The target is the flagellar assembly factor FliW from Brevibacillus fluminis.

Target sequence: MGGGGSMLVQTPLFGEISIDREKVVTFQHGIPGFENEKQFVFLPMDDSLFTVMQSVTSSLHFIVVRPFQLFPDYDFEIPTSFVNQLEIKEPDEVVIYNIVVLHDDWKKSTVNMQAPIVINSRNGKGLQIVLNQYKIKQPLFPQSVQVKNG

Starting minibinder, the first reference: NDDDRELYGLYLYKVRDEDRGRDILFAVVVYPYRDDDGVERYDVDVVFFGDDLDVDVDIETYREGNWVVIIVRLTVNGQSFTFRIRFYLPQ

A model of the two together, with the target as the first chain:
Amino acid sequence: MGGGGSMLVQTPLFGEISIDREKVVTFQHGIPGFENEKQFVFLPMDDSLFTVMQSVTSSLHFIVVRPFQLFPDYDFEIPTSFVNQLEIKEPDEVVIYNIVVLHDDWKKSTVNMQAPIVINSRNGKGLQIVLNQYKIKQPLFPQSVQVKNG
Amino acid sequence: NDDDRELYGLYLYKVRDEDRGRDILFAVVVYPYRDDDGVERYDVDVVFFGDDLDVDVDIETYREGNWVVIIVRLTVNGQSFTFRIRFYLPQ
């Protein structure tokens, strides 16, 4: 294993890609419902607000967002036990994502605001936590729309 | 394992409306279809969210290998934005 090397990851959305091994985020206990999936990369979608949370070992992936870009009132403190588990020492180490659940009618898609993914960007440790005060099915899109075609 | 999905892509963006001091949210949506010969094709829509929006959009698409590139040119109050998007569509 070479330090700072790359690895090939098979992705449904991007095909085979080369990623920097230092970008892998490790979830020691996996994600609830997917406890055997412990390593993910976060792949930007061309400056979109969406990011792909891609398993490095399987085809499993999630669409995620930075929630504060869409929901400015979203506010929580990370419980001390999780701060310690993630080894967070400074606030600027914290990256937050929330999973988007796509609906067949894409306008009805939701964001799971109850279960943010918390990442320590300094050490690559991640954890999904539960905040019972928030919705599991927060609507992603406002109701009013204007459609433009080029 | 995308067999149940009806979209080739869904992308969400923000741009700033400086005159009104607010952000404008828009989505780029890529719809699949098969033509009469059974060849996979796509359509692209740009969808703006909110009321009373005065924007112009120009969409250009082309292929680069296994990728389709979408160029979205947006004008808001005389200020221009360009977004380059690509989605994977192997031949």

All structures and outcomes here are computational predictions about the interface, not measurements.

## Variant 1: R5K and K14M

Problem: Binder loop residue R5 has no stable contact, while K14, in strand 1, lies against target L49 and hydrogen-bonds to the Q69 backbone. Should R5K and K14M go into affinity maturation?

Solution: No; they are predicted to undermine binding, so the reference stays. K5 grazes target D104, and M14 touches L49 and Q69 without the hydrogen bond. Losing lysine's charged, hydrogen-bonding tip may be the cost.

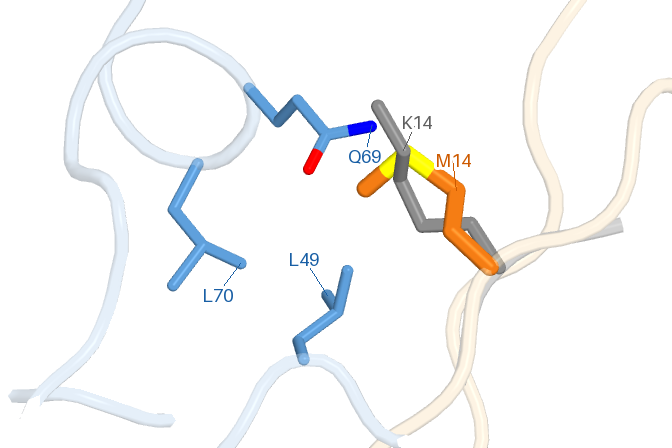
K14M, with the old side chain in gray, the new in orange, and target L49, Q69 and L70 in blue. Dashes in these pictures mark polar contacts in a single prediction; only those that persist from model to model count as bonds in the text.

## Variant 2: D45E and F49W

Problem: Binder D45, in strand 3, skims target K148 and N149; loop residue F49 contacts target W106, F141, P142 and V145. What do D45E and F49W mean for target engagement?

Solution: Probably little change, and neither is kept. E45 has no lasting contact. W49 trades target V145 for a hydrogen bond to the P142 backbone, while binder Y13 loses its bond to target D46. Gains and losses may cancel.

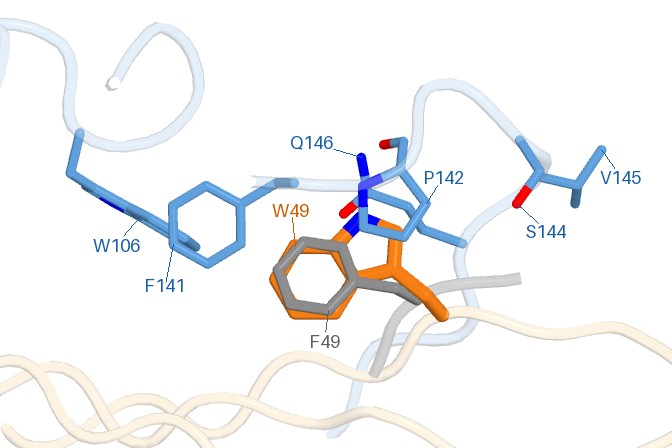
F49W beside target W106, F141, P142 and V145.

## Variant 3: R5K and L10R

Problem: Binder L10, in strand 1, rests on target F50 and W106, while R5 has no regular partner. Do R5K and L10R disrupt association?

Solution: Yes, predicted association suffers, and both are dropped. K5 stays unengaged, R10 contacts only target L102, and binder Y13 and Y31 lose hydrogen bonds to the target. A charge probably suits this aromatic patch poorly.

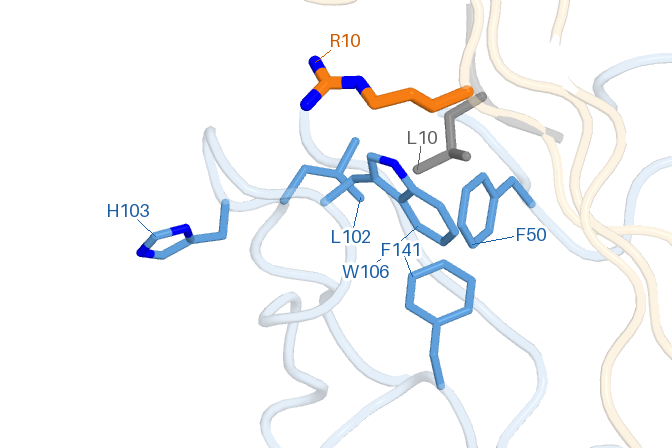
L10R with target F50, L102, W106 and F141.

## Variant 4: G9M

Problem: Binder G9, in strand 1, makes no sustained target contact. Would one anticipate weaker binding from G9M than from the reference?

Solution: No; better binding is predicted, and G9M enters the reference. M9 has no stable contact either, but neighboring Y8 now lies against target H103 and W106 and hydrogen-bonds to the H103 backbone, while binder L7 leaves W106. Replacing flexible glycine may help indirectly by settling the adjacent loop.

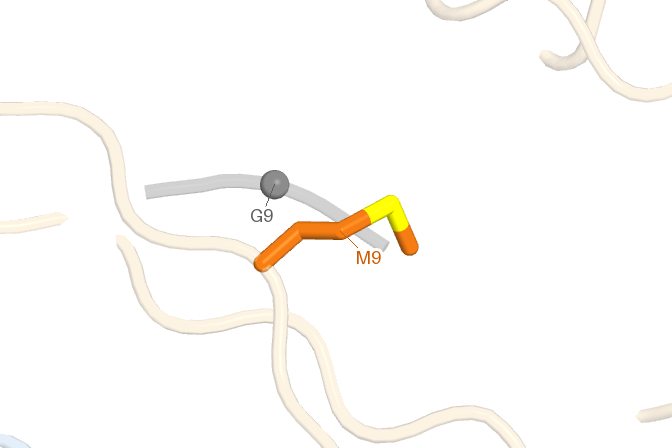
G9M, with no target residue near enough to draw.

## Variant 5: Y11P and A27V

Problem: Binder Y11, in strand 1, contacts target M45; A27, in strand 2, just reaches target W106 and F141. Should Y11P and A27V be carried forward?

Solution: No; they are expected to weaken binding. P11 only brushes target S48 and F50. V27 presses on target W106 and F141, but binder Y8 loses its hold on H103 and W106. Proline, lacking a backbone NH, may distort the strand, or valine may crowd the site.

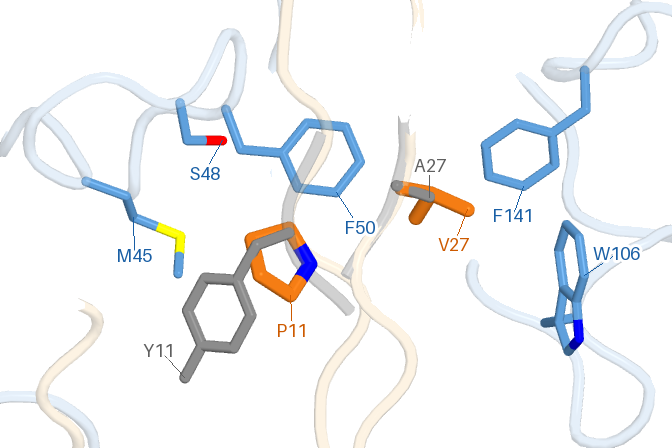
Y11P and A27V with target M45, S48, F50, W106 and F141.

## Variant 6: V57I

Problem: Binder V57, in strand 4, sits against target K148. What is the consequence of V57I for engagement?

Solution: Probably none, so valine stays. I57 also reaches target N149 and G150, but contacts at the end of a chain, which is often mobile, may be worth little.

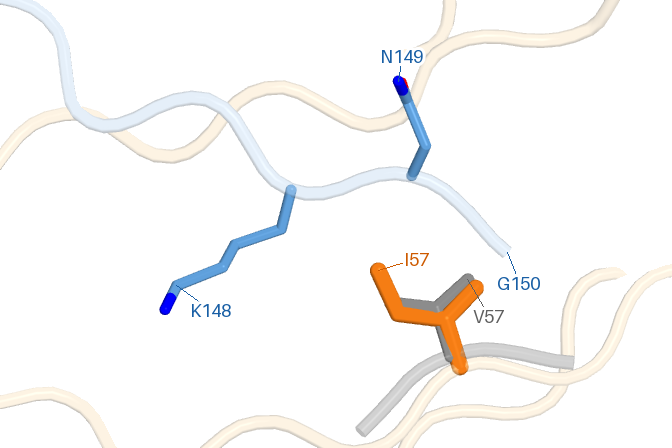
V57I beside target K148, N149 and G150.

## Variant 7: L25Y and G50E

Problem: Binder L25, in strand 2, touches target L70, and loop residue G50 grazes target S144 and Q146. Do L25Y and G50E disrupt association?

Solution: No, modelled association improves, and both join the reference. Y25 spans target L49, Q69 and L70 and hydrogen-bonds to the Q69 backbone as binder K14 lets go of it. E50 remains peripheral. Tyrosine's broad ring and hydroxyl offer a plausible explanation, though the edits are not separated.

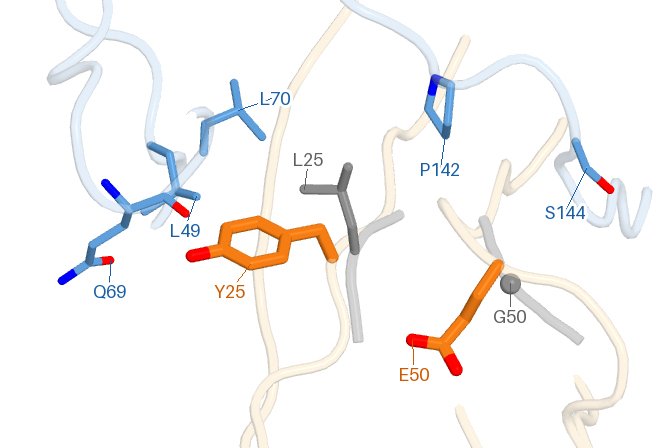
L25Y and G50E with target L49, Q69, L70, P142 and S144.

## Variant 8: A27M and V47F

Problem: Binder A27 now contacts target F141, and V47, in strand 3, nestles among target W106, F141, V145 and V147. Would A27M with V47F be expected to bind less well than the reference?

Solution: Yes, far weaker binding is predicted, and neither is kept. Both new side chains contact target W106 and F141, but binder V44 loses its backbone hydrogen bond to target G150. Their combined bulk may pry the paired strands apart at that end.

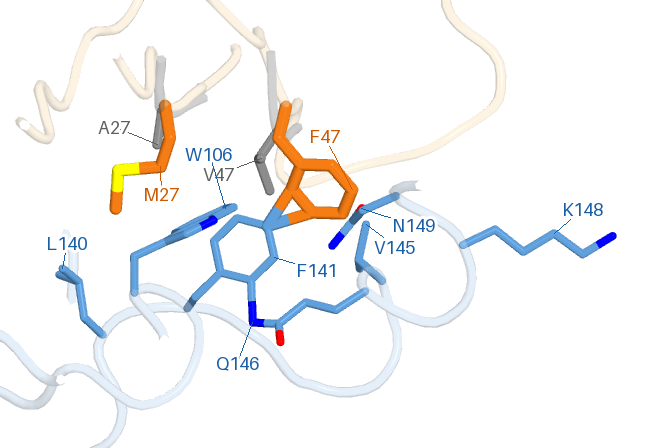
V47F and A27M among target W106, L140, F141, V145 and N149.

## Variant 9: Y8D and A27S

Problem: Binder loop residue Y8 rests on target H103 and W106 and hydrogen-bonds to S109 and the H103 backbone; A27 touches target F141. Do Y8D and A27S belong in affinity maturation?

Solution: No; computed binding falls sharply. S27 still touches target F141, but D8 keeps none of tyrosine's contacts. A short carboxylate probably cannot replace the ring and hydroxyl, although serine's polarity may also hurt.

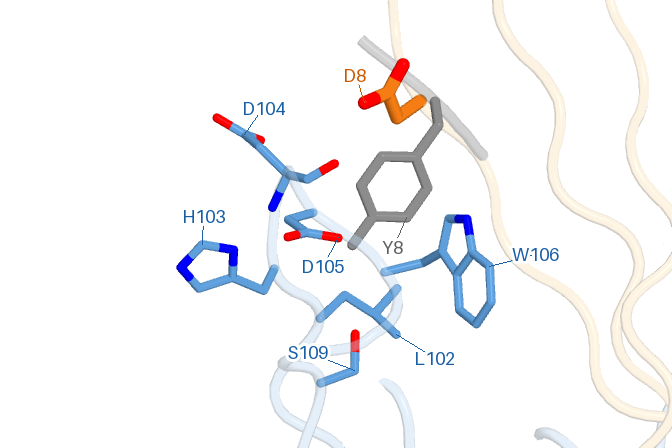
Y8D near target H103, D104, W106 and S109.

## Variant 10: L10F

Problem: Binder L10 now sits among target F50, L102 and F141. How would L10F affect engagement?

Solution: Predicted engagement hardly changes, so the reference stands. F10 keeps those partners and adds target W106, S109 and L140. The patch seems to accept a larger hydrophobic residue, though the contacts do not explain why it brings no gain.

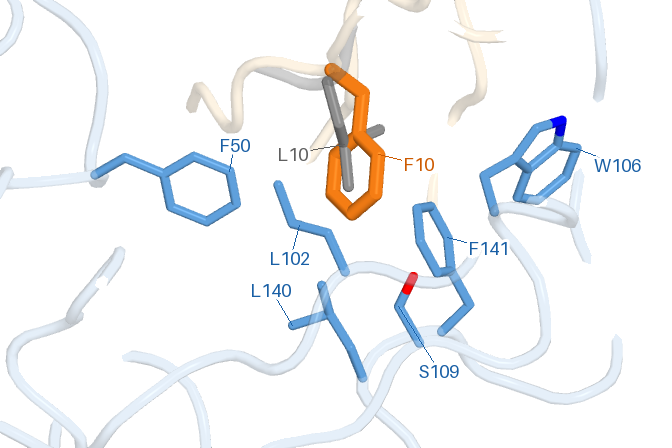
L10F among target F50, L102, W106, S109, L140 and F141.

## Variant 11: Y8W and F48Y

Problem: Binder Y8 hydrogen-bonds to target H103 and S109, while F48, in strand 3, pairs backbones with target Q146. Do Y8W and F48Y disrupt association?

Solution: Yes, severely in the prediction, and both are dropped. Y48 preserves the backbone pairing. W8 contacts target L102 and W106 and bonds to the D104 backbone instead of H103 and S109, while binder V47 loses target F141 and V147. The bulkier ring may unsettle the fit, but F48Y could share the responsibility.

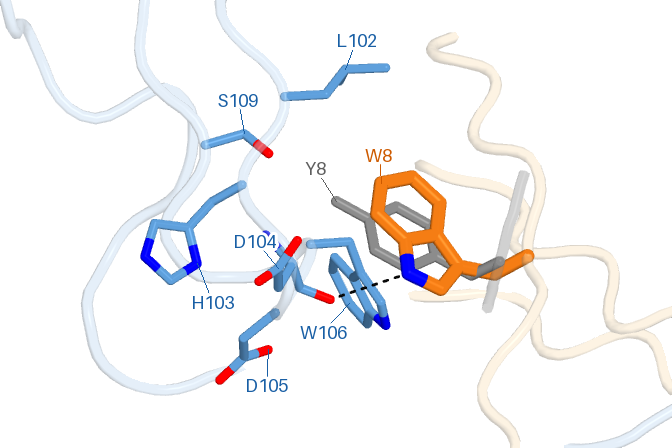
Y8W with target L102, H103, D104, W106 and S109.

## Variant 12: L10Q

Problem: Binder L10 contacts target F50, L102 and F141. Would one anticipate L10Q binding less well than the reference?

Solution: Yes, much weaker binding is expected, so leucine stays. Q10 merely brushes target F50, and the binder shifts on the target. This lone edit suggests that a polar amide cannot anchor the binder in such a hydrophobic patch.

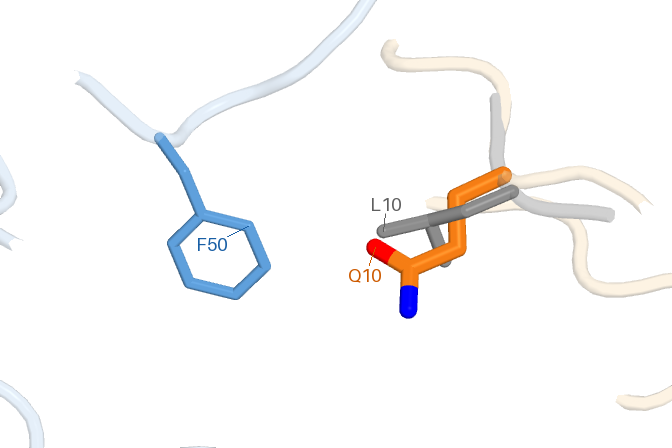
L10Q near target F50, with the old binder overlaid on the new pose.

## Variant 13: I59V and R84A

Problem: Binder I59, in strand 4, touches target G150, and R84, in strand 6, skims target D46. Should I59V and R84A go into affinity maturation?

Solution: They are optional; predicted binding is about the same, and the reference is unchanged. Both shorter residues keep the same contacts, suggesting that the trimmed atoms contribute little.

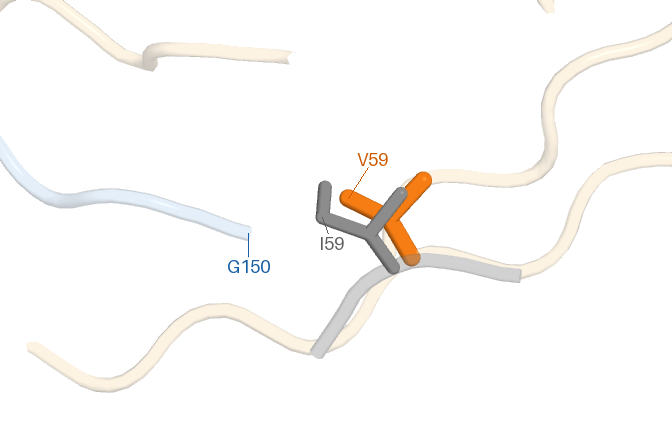
I59V beside target G150.

## Variant 14: D45H

Problem: Binder D45 now lies against target V147. What does D45H do to engagement?

Solution: Probably very little, and it is not adopted. H45 hydrogen-bonds to target N149 instead, while binder Y31 loses its bond to target W106, perhaps an even exchange.

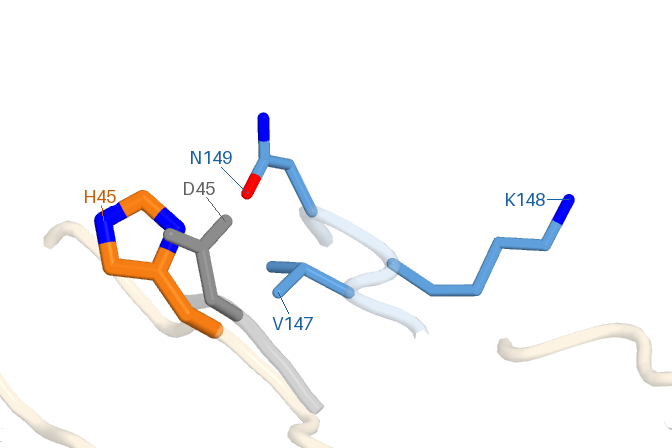
D45H with target V147, K148 and N149.

## Variant 15: R5K

Problem: In the current reference, binder R5 touches target D104. Does R5K alone disrupt association?

Solution: No, modelled association is essentially unaffected, and arginine stays. K5 loses the contact, which therefore seems dispensable. This points to K14M and L10R as the likelier causes of the setbacks in variants 1 and 3, although the reference has since changed.

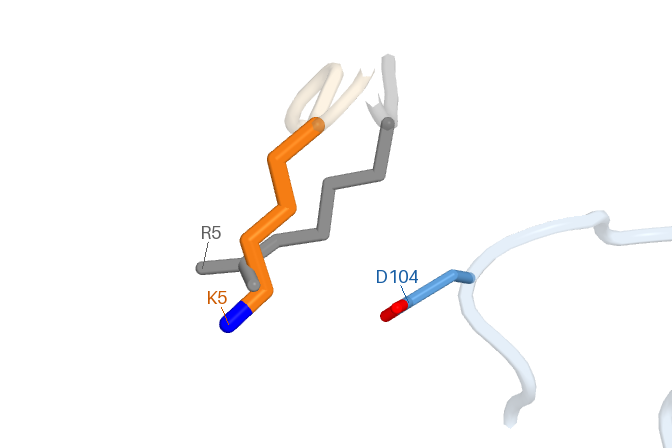
R5K near target D104.

## Variant 16: L10M and D45L

Problem: Binder L10 meets target F50, L102 and F141, and D45 meets target V147. Would L10M with D45L be expected to bind less well than the reference?

Solution: No; stronger binding is predicted, and this variant becomes the reference. Both residues keep their partners and reach target W106, with L45 also touching N149. Hydrophobic cover for that tryptophan may outweigh its lost hydrogen bond with binder Y31. Neither edit is tested alone.

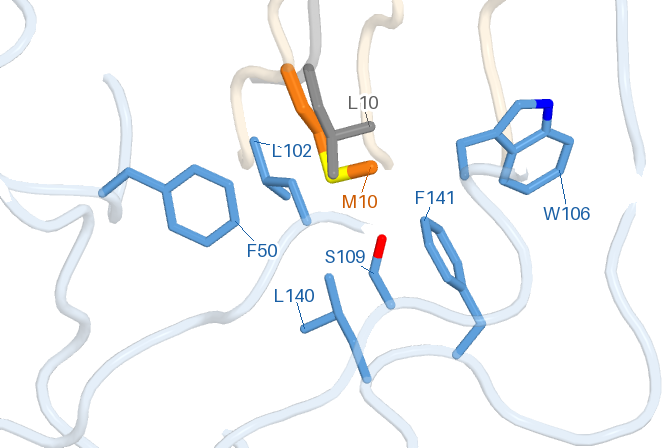
L10M among target F50, L102, W106 and F141.

## Variant 17: K14R and Y42F

Problem: Binder K14 rests on target L49, while Y42, in strand 3, has no persistent target contact. Should K14R and Y42F be carried forward?

Solution: There is no need; computed binding is comparable, and the reference stands. R14 exchanges target L49 for a hydrogen bond to Q69, F42 stays unengaged, and binder Y88 gains a backbone bond to target L13. Arginine plausibly serves because it preserves lysine's charge and ability to donate hydrogen bonds.

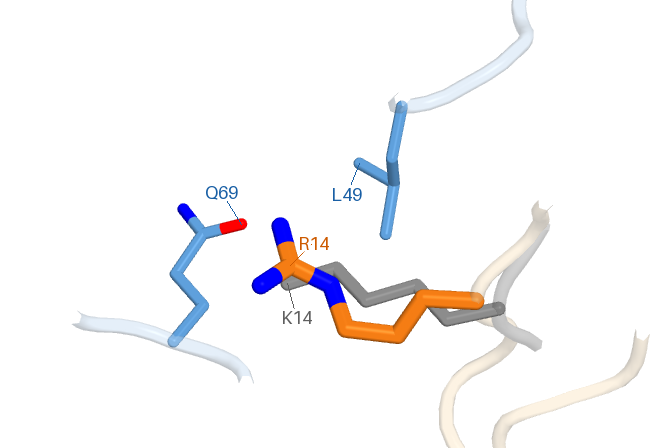
K14R beside target L49 and Q69.

## What FliW wants from a binder

The best design is variant 16, which carries G9M, L10M, L25Y, D45L and G50E. It is predicted to bind far better than the start, and its interface is modelled with confidence.

Final sequence: NDDDRELYMMYLYKVRDEDRGRDIYFAVVVYPYRDDDGVERYDVLVVFFEDDLDVDVDIETYREGNWVVIIVRLTVNGQSFTFRIRFYLPQ

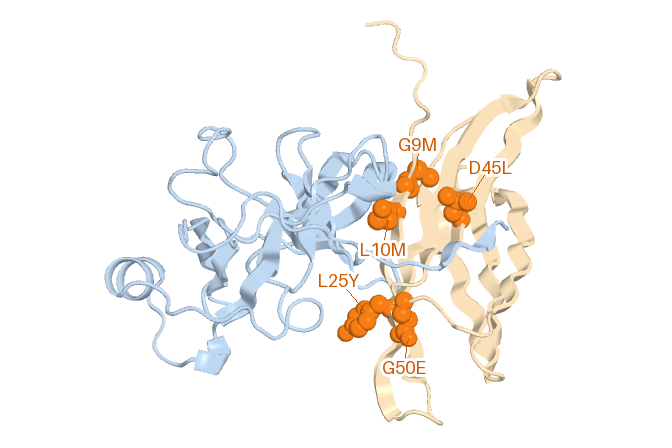
The final complex, with the target in pale blue, the binder in pale orange, and side chains that differ from the start as orange spheres.

The predictions favor hydrophobic cover for target F50, L102, W106 and F141. Binder position 10 is central: leucine and phenylalanine perform alike, methionine does better when paired with leucine at 45, and polar or charged replacements fare poorly. Nearby, they favor tyrosine at binder position 8, bonded to target H103 and S109, and methionine over glycine at 9. Tyrosine at 25, introduced alongside E50, covers target L49 and L70.

Backbone pairing frames the modelled interface, joining binder L12 to target L49, and binder V44, V46 and F48 to target G150, K148 and Q146. The predictions favor keeping binder A27 and V47 compact and position 14 basic. They caution against proline at 11 and against replacing Y8, though all these preferences rest on paired edits. The changes tried at binder positions 5, 42, 57, 59 and 84 matter little, and extra contacts alone do not ensure better predicted binding.